Side-chain swaps in a minibinder for an actinomycete carrier domain

How can a binder cover oily side chains while also accommodating the acidic and polar groups around them? That is the problem posed by this site on a carrier domain-containing protein from Actinomycetes.

Target sequence: MTAQSTSTTDEVTAVVREFITRLSGRPGIEDDRPLISGGVLDSIAAVQMVDFVERTFHVEVTDEDLELVNFDSVRGLAALVARRVAAA

Starting minibinder, 68 residues: SELERAVRLGRRLLFFYKVMKELGIDDDSVKEAIREFWRDLKRDEELFRRFKERIDWEAFERLIEDVQ

In silico complex, binder last:
Amino acid sequence: MTAQSTSTTDEVTAVVREFITRLSGRPGIEDDRPLISGGVLDSIAAVQMVDFVERTFHVEVTDEDLELVNFDSVRGLAALVARRVAAA
Amino acid sequence: SELERAVRLGRRLLFFYKVMKELGIDDDSVKEAIREFWRDLKRDEELFRRFKERIDWEAFERLIEDVQ
């Protein structure tokens, strides 16, 4: 086997953080920074964020997953992705 | 499929619009996205017919009325 990932959540978080940085145009976003409720992302960016997650990690975001806490921070989104990847 | 993409986008627009209203945020970008989505959906009569069967149409119709 090739080198194993040391942490799936850490890898997911890094990918999510990089995307949100690019999407928002804001460097140095803390993982707990409120994205939607804090005005970092508008609703269109938030929809793009969901689409990004599904395409990038090959997961499905279900209607039950549509809760603000899952999309209002880098950490929240990374945790959602990790749960969906593990469930696959 | 084009239908599955439309249904998923419609549900997400409903969700984020509701969130913004509950937070008291006047988000013109989501309103414009909803208007564009609706405009495109109406042009494809067969897609629209199938979309209505797959979504909470009562909620979606109220959304459209609110953003027009």
């Amino acid at each position: 086997m090739t080198a194993q990932s040391t942490s799936t959540t850490d890898e997911v978080t890094a990918v999510v953080r990089e995307f949100i940085t690019r999407l928002s145009g804001r460097p140095g976003i803390e993982d707990d920074r409120p994205l939607i409720s804090g005005g970092v992302l508008d609703s269109i960016a938030a929809v793009q964020m969901v689409d990004f997650v599904e395409r990038t990690f090959h997961v499905e975001v279900t209607d039950e997953d549509l809760e603000l806490v899952n999309f209002d921070s880098v950490r929240g989104l990374a945790a959602l992705v990790a749960r969906r990847v593990a469930a696959a | 499929s084009e239908l599955e993409r439309a249904v998923r986008l419609g549900r997400r627009l409903l969700f984020f619009y509701k969130v913004m209203k509950e937070l008291g945020i006047d988000d013109d970008s989501v309103k414009e996205a909803i208007r564009e989505f609706w405009r495109d959906l109406k042009r494809d009569e067969e897609l629209f017919r199938r979309f209505k069967e797959r979504i909470d149409w009562e909620a979606f119709e109220r959304l459209i009325e609110d953003v027009q």

All structures and binding effects here are computed, and none has been checked by experiment. Each candidate is made from, and compared with, the parent sequence, meaning the best design so far. Swaps are always in the binder, and the residues they contact belong to the target.

1. What happens on changing methionine 20 to isoleucine, where the first helix rests against target Ile36 and Ser43? Prediction: Binding is essentially unchanged, and the parent sequence stays. Ile20 keeps Ser43, but both it and binder Phe16 lose Ile36, suggesting that those contacts contribute little.

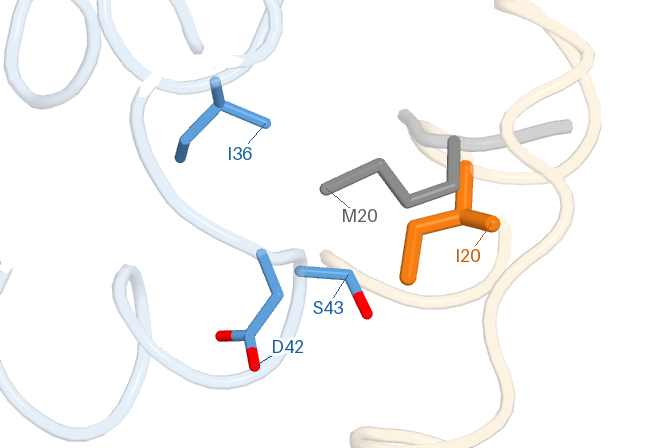
Methionine 20 to isoleucine, with the old side chain gray, the new one orange, and target Ile36, Asp42 and Ser43 blue. Only one of the repeated predictions is pictured each time, with dashes for its possible hydrogen bonds; only those that persist from model to model count as bonds in the text.

2. What comes of swapping valine 19 to glutamine, at a first-helix position touching target Leu68? Prediction: Binding is improved, and this candidate becomes the parent sequence. Gln19 lies against target Glu67 instead, and several neighboring contacts shift, with binder Phe16 gaining target Leu66. A longer, polar side chain may suit this target loop, whose backbone offers hydrogen-bond partners.

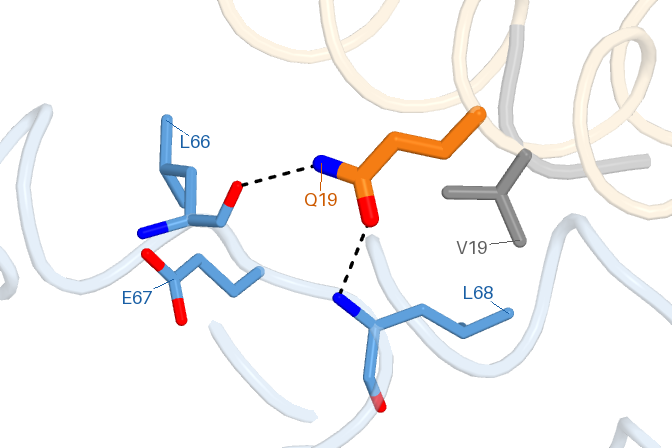
Valine 19 to glutamine, beside target Leu66, Glu67 and Leu68.

3. In the second helix, binder Asp27 touches target Asp42 and hydrogen-bonds to Ser43, so what follows from aspartate 27 to leucine? Prediction: Binding is greatly improved, and the swap is carried forward. Leu27 only grazes Ser43, while binder Asp26 gains a backbone hydrogen bond to that serine and binder Arg8 gains a salt bridge to target Glu60. Since leucine makes so little contact, the likely benefit is removing a negative charge beside Asp42.

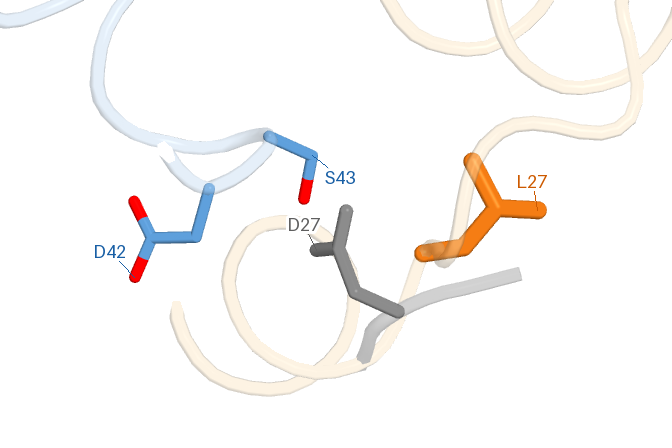
Aspartate 27 to leucine, beside target Asp42 and Ser43.

4. How does the first helix take arginine 11 to lysine, leucine 13 to methionine and phenylalanine 15 to glutamate? Arg11 brushes target Asp63, Leu13 brushes Ile44 and Val47, and Phe15 rests on Leu66. Prediction: Binding is about unchanged, and the swaps are dropped. Lys11 and Met13 remain marginal, and Glu15 still meets Leu66, which suggests that this contact does not require an aromatic ring.

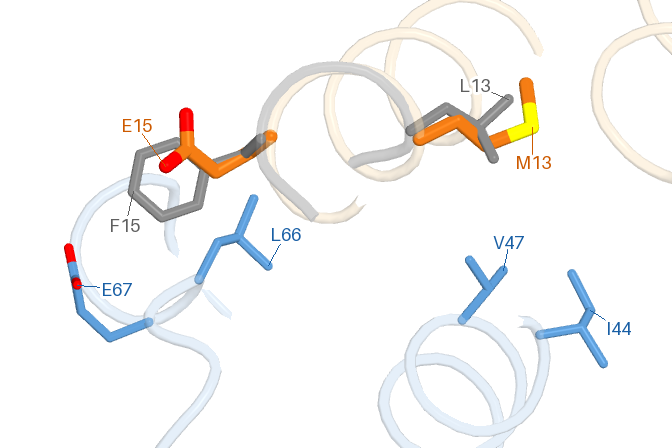
Phenylalanine 15 to glutamate and leucine 13 to methionine, with target Ile44, Val47, Leu66 and Glu67.

5. What about phenylalanine 15 to asparagine, phenylalanine 16 to threonine and alanine 33 to asparagine? Phe15 touches target Leu66, Phe16 sits among Ala46, Val47, Val50, Leu66, Leu68 and Phe71, and Ala33, in the second helix, meets Ile44. Prediction: Binding is greatly reduced, and the parent sequence stays. The binder cannot be placed reliably, so its new contacts are unknown. Losing nonpolar cover is a plausible cause, though no single swap can be blamed.

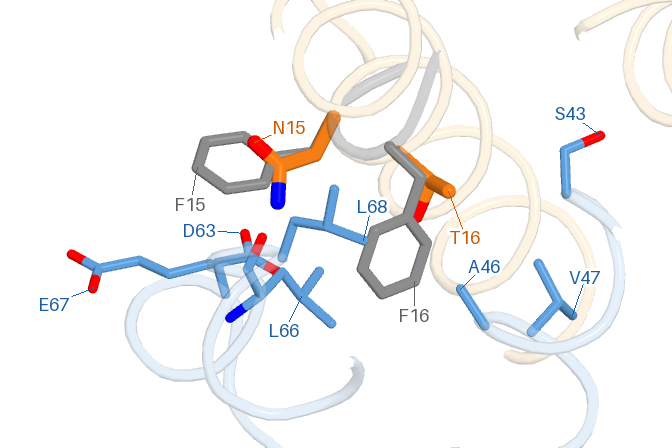
Phenylalanine 16 to threonine and phenylalanine 15 to asparagine, laid onto the parent's pose near target Ala46, Val47, Leu66 and Leu68.

6. What results from leucine 13 to phenylalanine, aspartate 26 to asparagine and valine 30 to leucine? Leu13 skims target Ile44 and Val47. Asp26 in the loop and Val30 in the second helix make backbone hydrogen bonds to target Ser43, which Val30 also leans on. Prediction: Binding is improved, and all three swaps enter the parent sequence. Phe13 settles against Val47, Leu30 adds Ile44, and the backbone bonds persist. Fuller nonpolar packing and less negative charge may both help, but their shares cannot be separated.

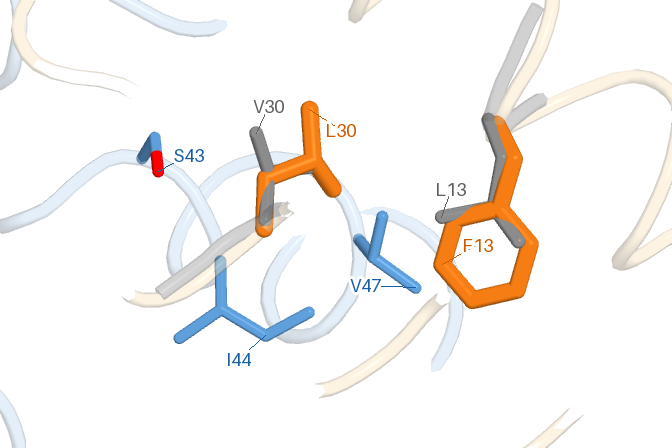
Valine 30 to leucine and leucine 13 to phenylalanine, with target Ser43, Ile44 and Val47.

7. What does arginine 8 to tyrosine do, where the first helix forms salt bridges with target Glu54 and Glu60? Prediction: Binding is reduced, so arginine stays. Tyr8 finds no lasting partner, and binder Leu30 loses target Ile44, although binder Arg12 gains a hydrogen bond to the backbone of target Val61. A neutral ring probably cannot replace a positive charge beside these glutamates.

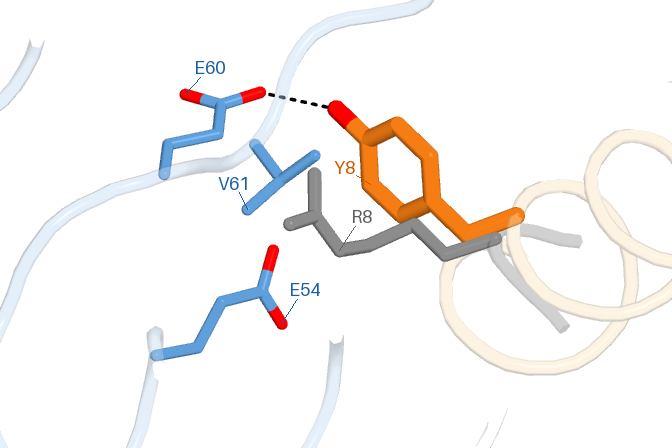
Arginine 8 to tyrosine, with target Glu54, Glu60 and Val61.

8. How does asparagine 26 to histidine fare, at the loop position whose backbone bonds to target Ser43? Prediction: Binding is effectively unchanged, and the swap is not kept. His26 only skims Ser43, and binder Leu30 slips off target Ile44. Neither lost interaction appears essential.

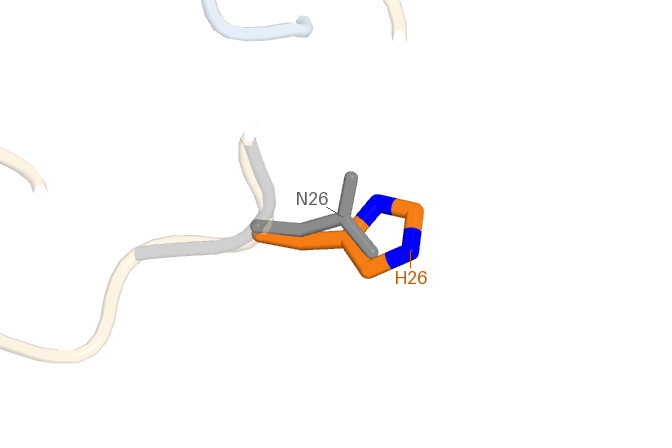
Asparagine 26 to histidine, with no target residue near enough to be drawn.

9. What if the swaps are phenylalanine 13 to methionine, phenylalanine 15 to isoleucine and lysine 42 to glutamine? Phe13 contacts target Val47, Phe15 contacts Asp63 and Leu66, and binder Lys42, in the second helix, has no regular partner. Prediction: This combination leaves binding roughly unchanged and is set aside. Ile15 retains the old contacts, Met13 scarcely reaches Val47, and Gln42 stays unengaged. These positions seem fairly tolerant.

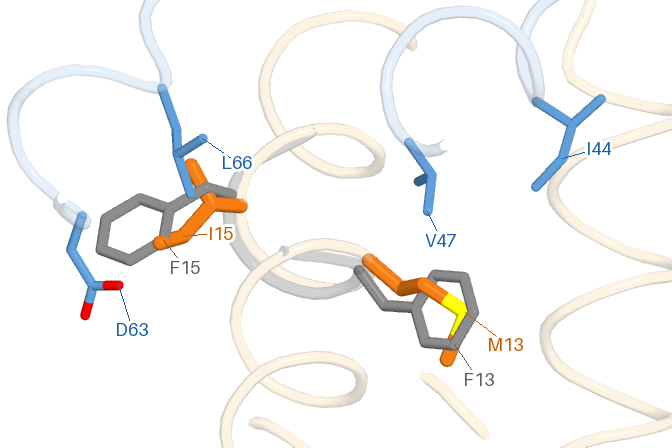
Phenylalanine 15 to isoleucine and phenylalanine 13 to methionine, with target Ile44, Val47, Asp63 and Leu66.

10. What is the effect of phenylalanine 16 to isoleucine, where the first helix faces target Ala46, Val47, Val50, Leu66 and Phe71? Prediction: Binding is sharply reduced, and phenylalanine stays. Ile16 reaches only Ala46 and Val47, and binder Met20, Ile25 and Leu30 also lose contacts. Isoleucine is hydrophobic, but its shorter, branched shape apparently cannot fill this pocket.

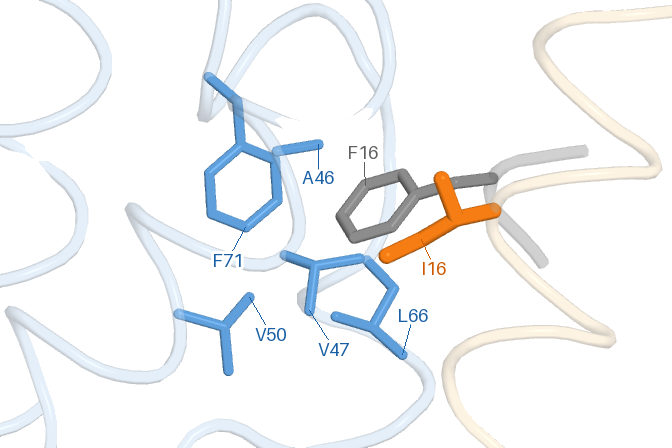
Phenylalanine 16 to isoleucine, among target Ala46, Val47, Val50, Leu66 and Phe71.

11. What follows from arginine 11 to alanine, at a first-helix position lightly touching target Asp63 and Leu66? Prediction: Binding is about unchanged, and the parent sequence stands. Ala11 makes the same glancing contacts, so the arginine's length and charge probably add little here.

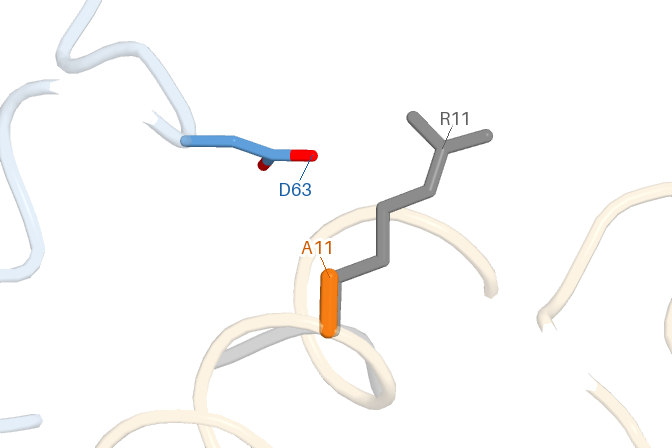
Arginine 11 to alanine, near target Asp63.

12. How do arginine 12 to asparagine, leucine 27 to glutamine and serine 29 to histidine fare together? Arg12, in the first helix, lies on target Val50 and Leu66 and forms a salt bridge with Glu54. In the second helix, Leu27 grazes target Ser43, while Ser29 touches Asp42 and Ile44 and hydrogen-bonds to Ser43 and the backbone of Ser43 and Ile44. Prediction: Binding is reduced, and none is kept. Asn12 retains only Val50, Gln27 stays peripheral, and His29 touches and hydrogen-bonds to Asp42 alone. The missing salt bridge and serine hydrogen bonds could each contribute.

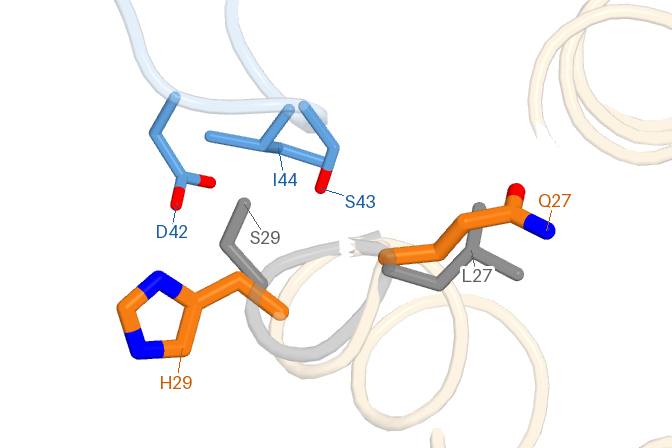
Serine 29 to histidine and leucine 27 to glutamine, with target Asp42, Ser43 and Ile44.

13. What comes of arginine 8 to valine, arginine 11 to lysine and leucine 30 to phenylalanine? Arg8 pairs with target Glu54 and Glu60, Arg11 brushes Asp63 and Leu66, and Leu30 rests on Ser43 and Ile44. Prediction: The combination has reduced binding and is dropped. Val8 has no stable contact, Lys11 remains marginal, and Phe30 gains target Val47 as binder Phe16 loses it. Lost salt bridges are a likely cause, as in candidate 7, though crowding by the new ring may also matter.

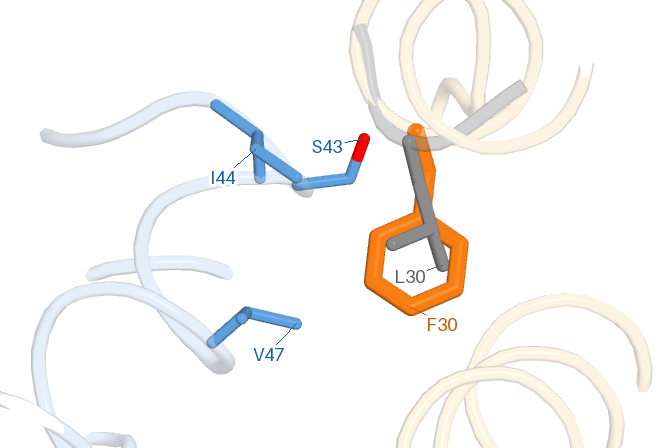
Leucine 30 to phenylalanine, with target Ser43, Ile44 and Val47.

14. What happens with phenylalanine 13 to leucine, phenylalanine 16 to leucine and glutamine 19 to proline? Phe13 meets target Val47, Phe16 occupies the nonpolar pocket, and Gln19 touches Glu67 while hydrogen-bonding to the backbone of Leu66 and Leu68. Prediction: Binding is greatly reduced, and the parent sequence stays. Leu13 hardly reaches Val47, Leu16 loses Val47 and Val50, and Pro19 disengages. Poorer filling, lost hydrogen bonds and proline's tendency to disrupt helices may together outweigh a new salt bridge from binder Arg11 to target Asp63.

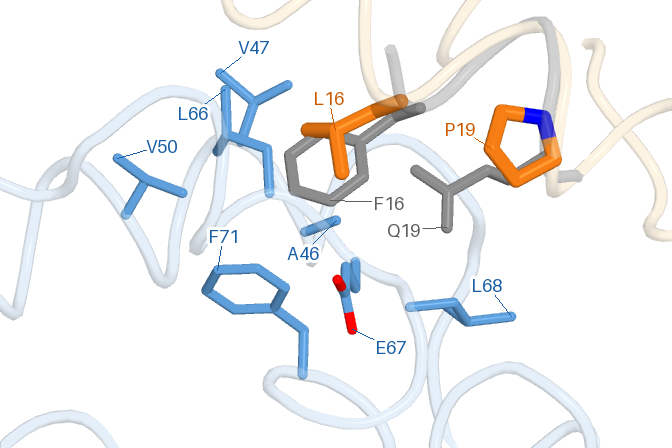
Phenylalanine 16 to leucine and glutamine 19 to proline, with target residues including Val47, Val50, Leu66 and Leu68.

15. What does leucine 27 to asparagine do, where the second helix just reaches target Ser43? Prediction: Binding is essentially unchanged, so leucine stays. Asn27 is equally peripheral, though binder Asn26 loses its bond to Ser43 and binder Leu30 loses target Ile44. Asparagine resembles aspartate without the charge, supporting the inference that candidate 3 benefits mainly from charge removal.

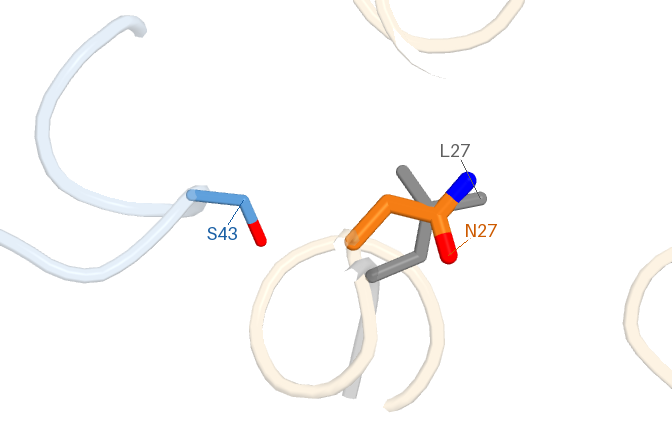
Leucine 27 to asparagine, near target Ser43.

16. How does phenylalanine 16 to tryptophan fare, where the ring contacts target Ala46, Val47, Val50, Leu66 and Phe71? Prediction: Binding is reduced, and the swap is dropped. Trp16 keeps these partners and adds a hydrogen bond to the Leu66 backbone. However, binder Arg8, Arg12 and Phe13 lose target Glu54, Val50 and Val47 respectively, suggesting that the bulkier ring fits at its neighbors' expense.

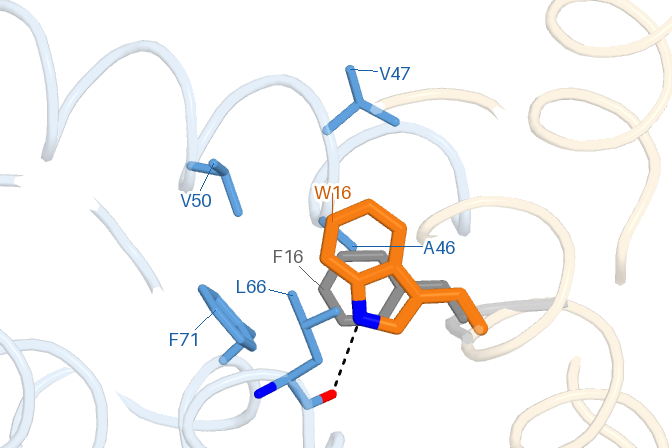
Phenylalanine 16 to tryptophan, among target Ala46, Val47, Val50, Leu66 and Phe71.

17. What about phenylalanine 16 to tyrosine, in that same nonpolar pocket? Prediction: Binding is greatly reduced, and phenylalanine stays. Tyr16 keeps target Ala46, Val47 and Leu66 but loses Val50 and Phe71. Its hydroxyl is probably costly to bury without a hydrogen-bond partner and may displace the ring.

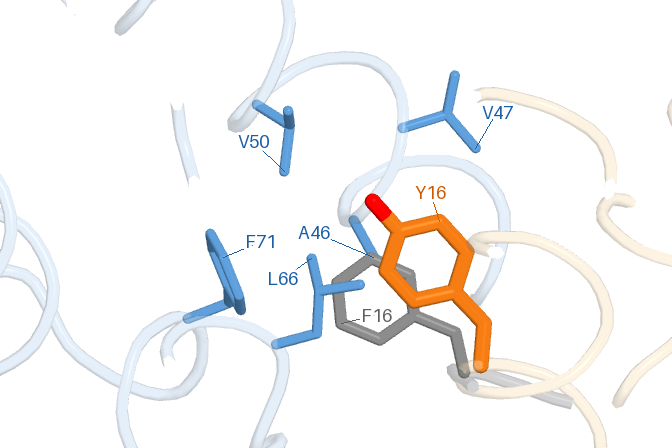
Phenylalanine 16 to tyrosine, among target Ala46, Val47, Val50, Leu66 and Phe71.

Which design comes out best? Candidate 6 does, with a confidently modeled interface and predicted binding greatly improved over the start. It carries leucine 13 to phenylalanine, valine 19 to glutamine, aspartate 26 to asparagine, aspartate 27 to leucine and valine 30 to leucine.

Final sequence: SELERAVRLGRRFLFFYKQMKELGINLDSLKEAIREFWRDLKRDEELFRRFKERIDWEAFERLIEDVQ

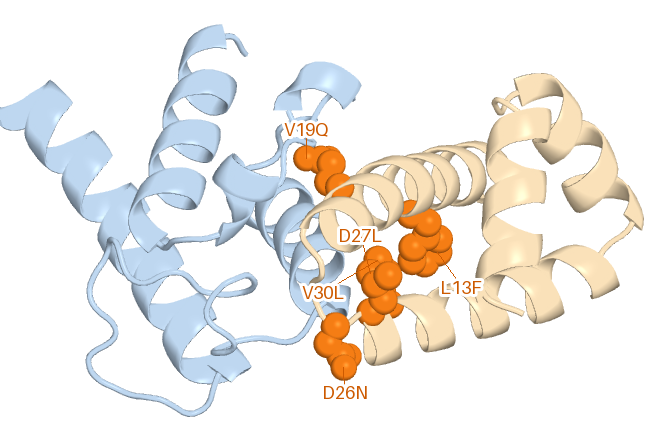
The whole final complex, with the target pale blue, the binder pale orange and side chains that differ from the start as orange spheres.

What does this target want from a binder? Above all, the predictions favor phenylalanine at binder position 16, filling the pocket of target Ala46, Val47, Val50, Leu66 and Phe71. Around it they favor binder Arg8 for pairing with target Glu54 and Glu60, binder Gln19 for bonding to the target backbone at Leu66 and Leu68, and an uncharged position 27 near target Asp42.

Grouped swaps give less certain support to binder Arg12 beside target Glu54, a small hydrogen-bonding serine at binder position 29, and nonpolar side chains at 13 and 30 over target Val47 and Ile44. Binder positions 11, 15 and 26 appear more permissive. The predictions argue against isoleucine, tyrosine or tryptophan at 16, a negative charge at 27, loss of the positive charge at 8 and, more tentatively, proline within the first helix.